The binder covers a largely acidic surface on a barstar domain-containing protein from Clostridium. Helices and neighbouring loops present a spread of carboxylates, interrupted by the aromatic rings of a tryptophan and two tyrosines.

The target sequence is MKLLNGIYCISSKDNSYVYKDLEDTGYNIYNIKGNDIKSIEDLFEWFKKELPQDPPLSGKVNFDALVDSLWGGFDYQGKEKVVIIWTNPMKLMKKDKDRFRILIECLKELAETLTLKEYGINKPIFLKIILVEDDNLFVELNKLIKEI

The starting design, a 93-residue minibinder, is MKEEYFTEEEIERLERHFQRLLVRLEKYKDDPKKQLDLIADFAERYGFDIDPEDLEDLEDFTDDTLEEKVDEWLKDYIYEAFRRVVRAFLYDN

Modelled complex:
């Protein structure tokens, strides 16, 4: 059963209301400013810097290692409500569509396995991943996310 | 060097990560190349040795022979390496 909403998209004009609502309901919020992310490598460095990891990430981009370390990191940190808000992700998607799709798949798996005891999680962690885009790109982004 | 010493907390975390690996290997049972990638990544990250020659020429295997090779590696590299870690903990405490 998916206790988390997983990954979904909102329009940028709804972003401030979503932030307020998440804070009021006790979510720990992590922000990816997509306009500052020019490559998958930049995003991987953001993960290394900003998200909990166990074991620590090192080396080159490796999506399976990323998911494993974030899974362990969130489990160790023990915060039950976590959200990652990624603004303006379409820049990266258009530059590197194949690795963007792999990353989205990995993040969906991460959110799912954080609630499944058979994977060894200590207690369920509800991870939301919210992609925020401007209206002119939102429809394309939303269609892609639904297809993954 | 005390290459076999782990705290109880470290063993518990390793056990949870190994449990996750086993579930993912079952999830990808029809994709032996993915299974091998997962095993190699786990071994590298947790310091288990895999003979690099065992990883060569996997592209020449049929799906059935690759699946058999993955099962062999699981037995020889992951279970035994995990057992050695747990065993070292038990004997050092």
């Amino acid at each position: 059963m998916k206790l988390l909403n997983g990954i979904y998209c909102i329009s940028s004009k709804d972003n401030s209301y979503v932030y307020k609502d998440l804070e009021d309901t006790g979510y720990n919020i992590y922000n990816i400013k997509g306009n500052d992310i020019k490559s998958i490598e930049d995003l991987f460095e953001w993960f290394k810097k900003e998200l909990p990891q166990d074991p620590p990430l090192s080396g080159k981009v490796n999506f399976d290692a990323l998911v494993d370390s974030l899974w362990g990191g969130f489990d160790y940190q023990g915060k039950e409500k976590v959200v990652i808000i990624w603004t303006n992700p379409m820049k990266l998607m258009k530059k590197d569509k194949d690795r963007f799709r792999i990353l989205i798949e990995c993040l969906k798996e991460l959110a799912e396995t954080l609630t499944l005891k058979e994977y060894g999680i200590n207690k369920p962690i509800f991870l939301k991943i919210i992609l925020v885009e401007d209206d002119n790109l939102f429809v394309e982004l939303n269609k892609l996310i639904k297809e993954i | 060097m005390k290459e076999e010493y782990f705290t109880e907390e470290e063993i518990e975390r390793l056990e949870r990560h190994f449990q996750r690996l086993l579930v993912r290997l079952e999830k990808y049972k029809d994709d032996p190349k993915k299974q091998l990638d997962l095993i190699a990544d786990f071994a590298e990250r947790y310091g288990f040795d895999i003979d690099p020659e065992d990883l060569e020429d996997l592209e020449d295997f049929t799906d059935d022979t690759l699946e058999e090779k993955v099962d062999e590696w699981l037995k020889d590299y992951i279970y035994e390496a995990f057992r050695r870690v747990v065993r070292a903990f038990l004997y050092d405490n």

All structures and outcomes described here are computed predictions, and none comes from an assay.

The binder's first helix runs past the target's Asp54, Trp71, Asp68, Tyr119 and Glu109, while its second lies against Pro55 and the region around Asp64. Each mutant is made from the template, the best design so far, and compared with it.

R20H+D41S is predicted to improve binding. The binder's Arg20 formed a salt bridge with the target's Asp68 and lay against Trp71. Histidine gives up the bridge, keeps the tryptophan contact, and packs against and hydrogen-bonds to Thr113. On the second helix, Ser41 loses the aspartate's hydrogen bond to the target's Asn62, but also removes a negative charge facing an acidic surface. The binder's Arg24 gains contacts with Asp64, Val67 and Glu109. Either mutation could be responsible, and both enter the template.

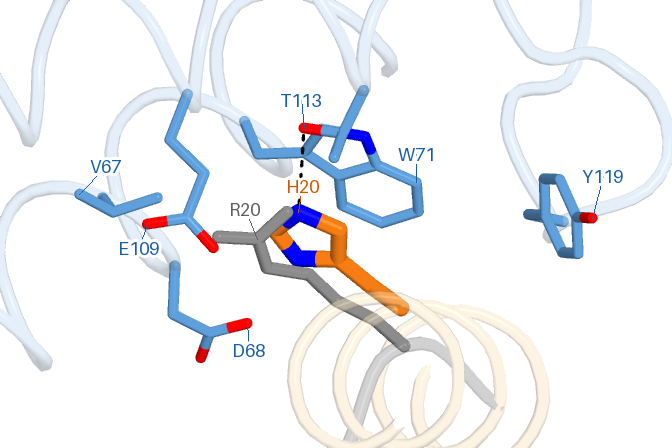
R20H beside the target's Asp68, Trp71 and Thr113, with the old side chain gray, the new one orange and target residues blue. These views use one predicted model apiece and draw its polar contacts as dashes; only those that persist from model to model count as bonds in the text.

H17Q ranks better. The histidine hydrogen-bonded to the target's Asp68 and the backbone of Asp54. Glutamine leaves Asp68, bonds to the Asp54 side chain and rests against Trp71 and Gly72. Its flexible, neutral amide may fit more easily between a carboxylate and an indole ring. Nearby, the binder's His20 shifts from Thr113 to Tyr119, and its Arg16 reaches Asn122. Gln17 is carried forward.

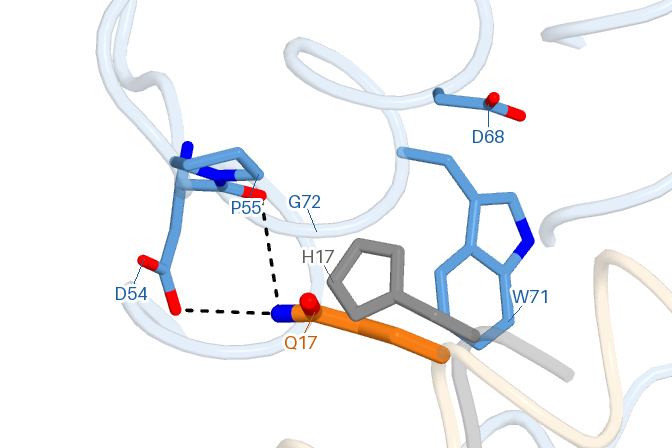
H17Q with the target's Asp54, Asp68, Trp71 and Gly72.

R16H+H20L is predicted to be severely damaging. In the template, Arg16 pairs with the target's Asp75 and stretches along Trp71, Gly120 and Asn122, while His20 touches Trp71 and Tyr119. The mutant cannot be placed reliably on the target, so its contacts are unknown. A short, mostly neutral histidine is probably a poor substitute for the arginine, though Leu20 may share the blame.

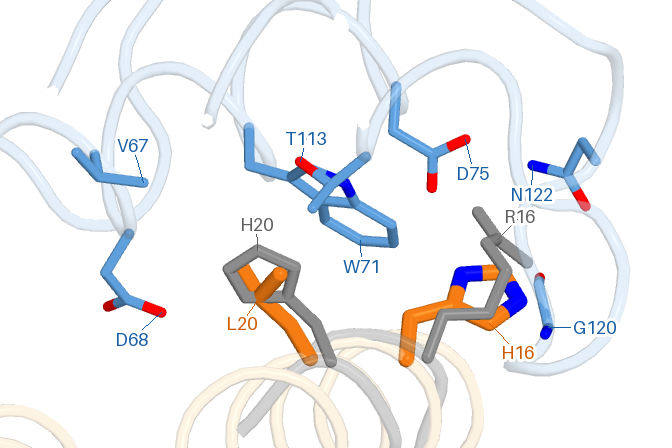
R16H+H20L near the target's Asp68, Trp71, Asp75 and Asn122.

F18L+V23M+D37N is superior by the score. Neither residue at binder position 18 makes lasting contact with the target. Met23 lies against the target's Glu118 and Tyr119 as valine did, although its longer chain may follow the ring more closely. Asn37 only grazes the target's Asp64, but replaces a carboxylate that sat close to it. Relief of that repulsion is a plausible, unproven explanation. All three mutations join the template.

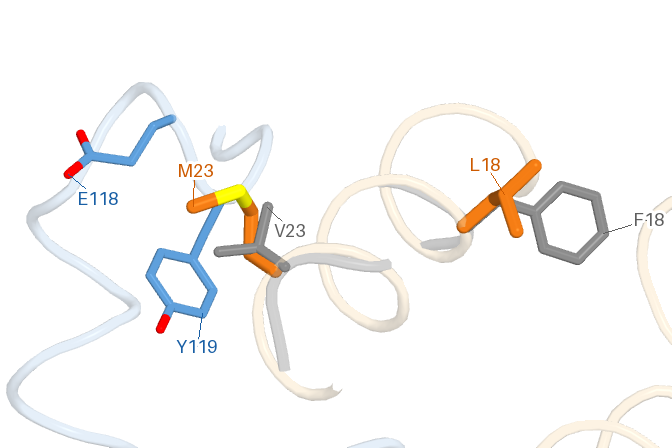
V23M and F18L, with the target's Glu118 and Tyr119.

M23R+R24Y ranks far worse. Arg23 keeps the methionine's partners, but the change next door is substantial. The binder's Arg24 bridged three target carboxylates, Asp64, Asp68 and Glu109, and touched Val67. Tyrosine hydrogen-bonds to Glu109 and packs against Thr113 and Tyr119, yet has no charge to offer the acids. The binder's Gln17 also slips off Trp71 and Gly72. The lost salt bridges are the likeliest cause.

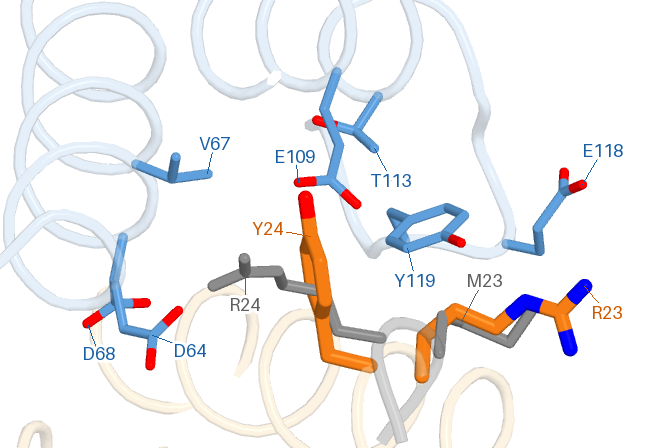
R24Y and M23R among the target's Asp64, Asp68, Glu109 and Tyr119.

R24E is predicted to impair binding severely. This single mutation puts a carboxylate where arginine joined the target's Asp64, Asp68 and Glu109, and no dependable binding geometry emerges. Attraction to the three acids has presumably turned into repulsion.

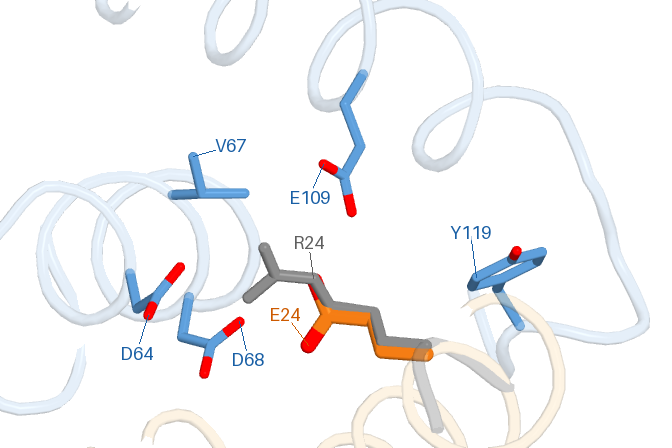
R24E with the target's Asp64, Val67, Asp68 and Glu109.

Q17K+H20L+K27I is markedly inferior by the score. It replaces the glutamine that bonds to the target's Asp54, the histidine beside Trp71 and Tyr119, and a lysine paired with Glu109. The mutant's placement is too uncertain to separate these effects. Leu20 has now appeared in two poorly ranked mutants, though never alone.

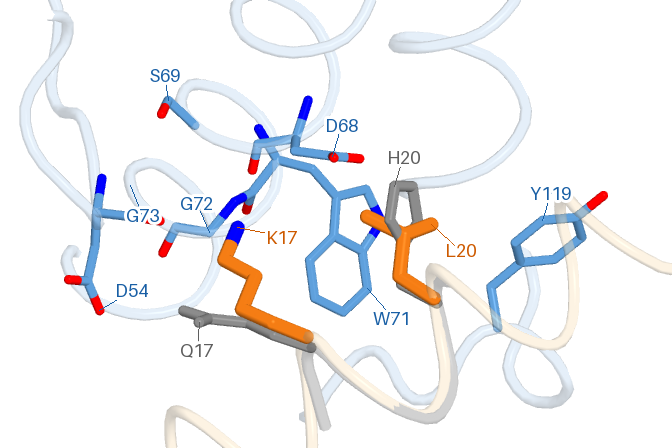
H20L and Q17K, superimposed on the template's pose, near the target's Asp54, Asp68, Trp71 and Tyr119.

Y28R+Y46L is predicted to be tolerated, ranking about level with the template. The binder's Tyr28 hydrogen-bonded to the target's Glu109. Arginine forms a salt bridge there instead, while the binder's Lys27 loses its own, so one cation effectively replaces another. Leu46 gives up the tyrosine's contact with the target's Pro55, with no evident net cost. Neither mutation is kept.

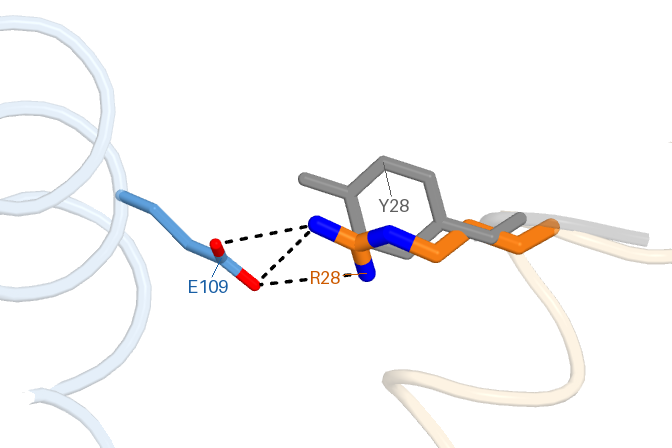
Y28R beside the target's Glu109.

R16L+L38N+F42N ranks much worse. Leucine cannot reproduce the salt bridge from the binder's Arg16 to the target's Asp75. On the second helix, asparagines replace Leu38, which rested on the target's Asp64, and Phe42, which only brushed Asp68. Losing two hydrophobic side chains could also loosen the binder's own fold. The predicted complex is too uncertain to distinguish these possibilities.

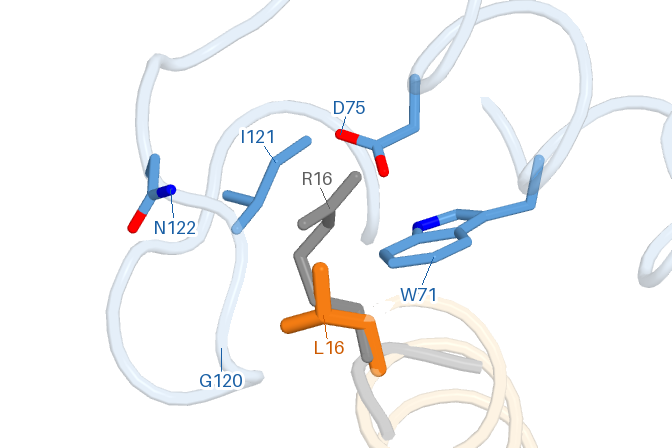
R16L near the target's Trp71, Asp75, Gly120 and Asn122.

R24L+Y28R+L38K is predicted to be strongly damaging. Leu24 packs against the target's Glu109 and Tyr119 but forfeits all three of the arginine's salt bridges. Arg28 now pairs with Asp64 and Glu109, and Lys38 with Asp64, while the binder's Lys34 loses its bridge to that aspartate. The new cations apparently cannot compensate, which suggests that the placement of a charge matters more than the total.

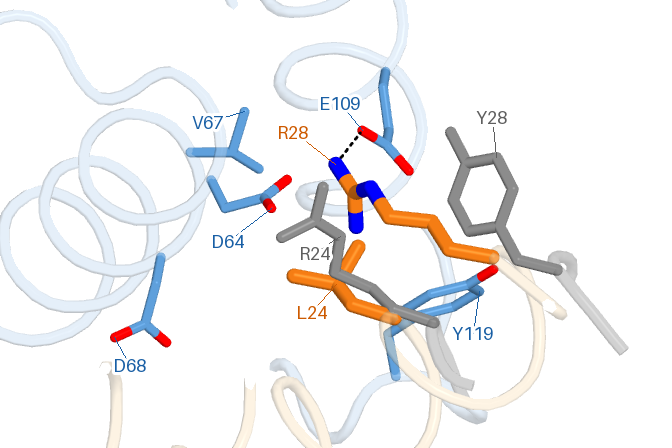
R24L and Y28R with the target's Asp64, Asp68, Glu109 and Tyr119.

S41N leaves the ranking essentially unchanged. Serine only skims the target's Asn62, Asp64 and Ala65, whereas asparagine restores a hydrogen bond to Asn62. Such a bond may gain little over the bonds both groups could make with water. The template keeps Ser41.

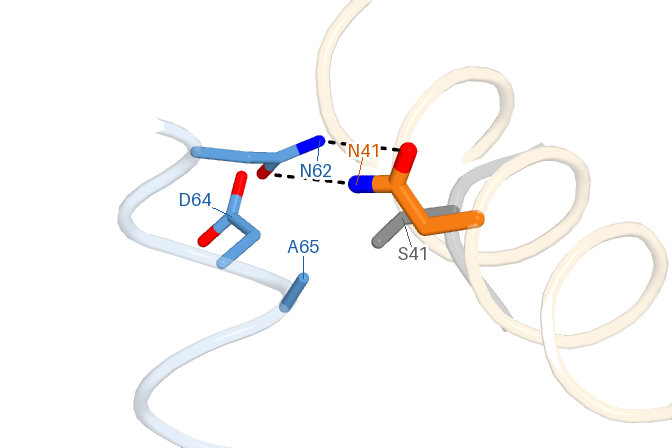
S41N with the target's Asn62, Asp64 and Ala65.

M23L+K34A is far inferior by the score. Leu23 still touches the target's Glu118 and Tyr119, but Ala34 abandons the lysine's salt bridge to Asp64. Elsewhere, the binder's Lys27 loses its bridge to Glu109 and His20 gains a hydrogen bond to Thr113. Weaker pairing with the acids is a reasonable explanation, though a poorer fit of the branched leucine cannot be excluded.

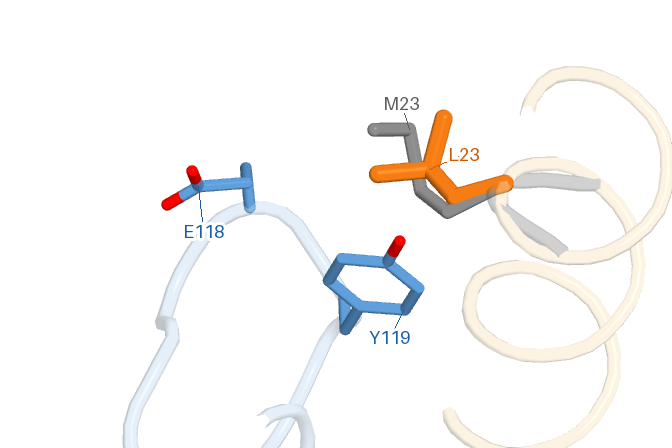
M23L against the target's Glu118 and Tyr119.

R24N ranks worse. The short, neutral asparagine makes only glancing contact with the target's Asp68, Glu109 and Tyr119, and the three salt bridges disappear. The binder's Arg16 also loses its packing on Trp71. The penalty is smaller than with glutamate, consistent with losing attraction without adding repulsion.

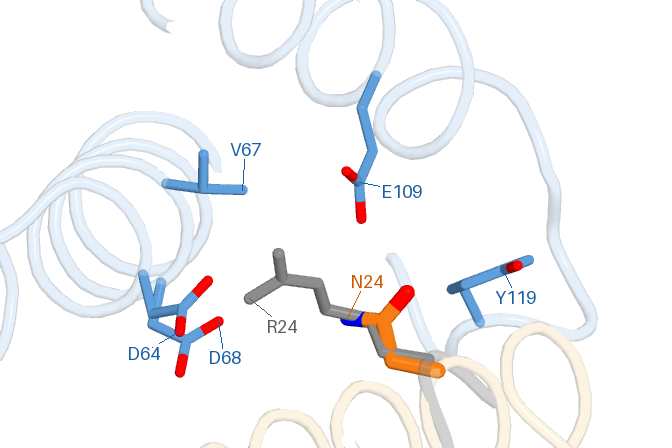
R24N with the target's Asp64, Asp68, Glu109 and Tyr119.

K34R+P52D+T65E is predicted to be advantageous. Arg34 preserves the salt bridge to the target's Asp64, and its guanidinium offers more hydrogen-bonding geometries than lysine's amine. Binder positions 52 and 65, in the third and fourth helices, make no persistent target contact before or after. The binder's His20 gains a hydrogen bond to Asp68. The contacts do not reveal which mutation helps, and all three pass into the template.

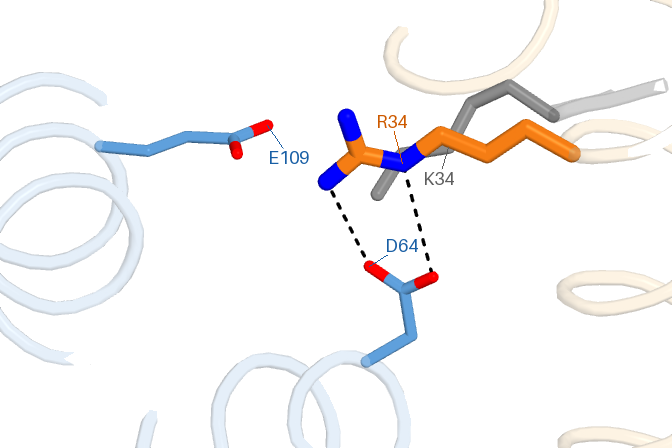
K34R with the target's Asp64 and Glu109.

R13A+K27I+S41I is predicted to impair binding greatly. The binder's Arg13 paired with the target's Asp54 and lay against Tyr76, while Lys27 paired with Glu109. Both charges go, and a bulky hydrophobic group replaces the serine near the target's Asn62. No convincing complex is obtained, perhaps because the first helix loses an anchor at each end of its contact strip.

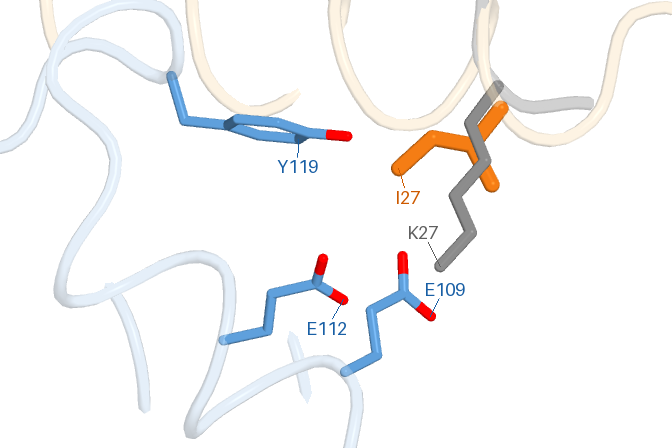
K27I, superimposed on the template's pose, near the target's Glu109, Glu112 and Tyr119.

M23I+L38F+R45L is inferior by the score. Ile23 keeps the target's Tyr119 but loses Glu118, and Phe38 rests on Asp64 as leucine did. Leu45 retains the arginine's contact with Pro55 and adds Leu57. Polar contacts shift as well: the binder's His20 gains hydrogen bonds, but Arg24 loses its bridge to Asp64, Tyr28 its bond to Glu109, and Gln17 its bond to the Asp54 backbone. The extra hydrophobic contact seems not to repay these losses.

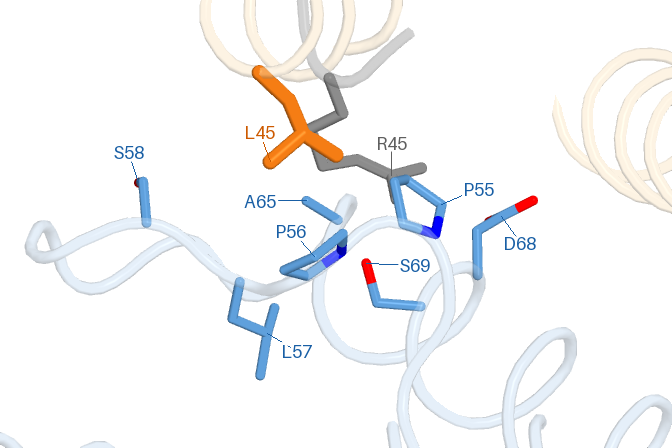
R45L near the target's Pro55, Leu57, Ala65 and Asp68.

The best design overall is therefore the template carrying H17Q+F18L+R20H+V23M+K34R+D37N+D41S+P52D+T65E. It ranks far better than the starting design, and its interface is predicted with confidence.

Its sequence is MKEEYFTEEEIERLERQLQHLLMRLEKYKDDPKRQLNLIASFAERYGFDIDDEDLEDLEDFTDDELEEKVDEWLKDYIYEAFRRVVRAFLYDN

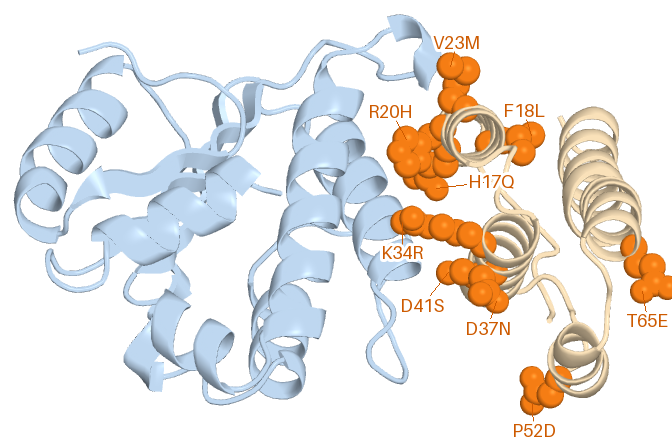
The final complex, with the target pale blue, the binder pale orange and side chains that differ from the start as orange spheres.

The predictions favor a binder that meets this target's acids with well-placed cations. The clearest case is arginine at binder position 24, spanning the target's Asp64, Asp68 and Glu109. Arg13 facing Asp54, Arg16 facing Asp75, Lys27 facing Glu109 and Arg34 facing Asp64 extend the pattern, although these positions were changed only in combination.

Between the charges, the predictions favor glutamine at binder position 17, linking the target's Asp54 to Trp71. With less certainty, they support histidine at 20 beside Trp71 and Tyr119, and methionine at 23 against Tyr119. Position 41 accepts serine or asparagine. The changes to avoid are placing carboxylates near the target's Asp64 cluster and trading the anchoring cations for short or hydrophobic side chains.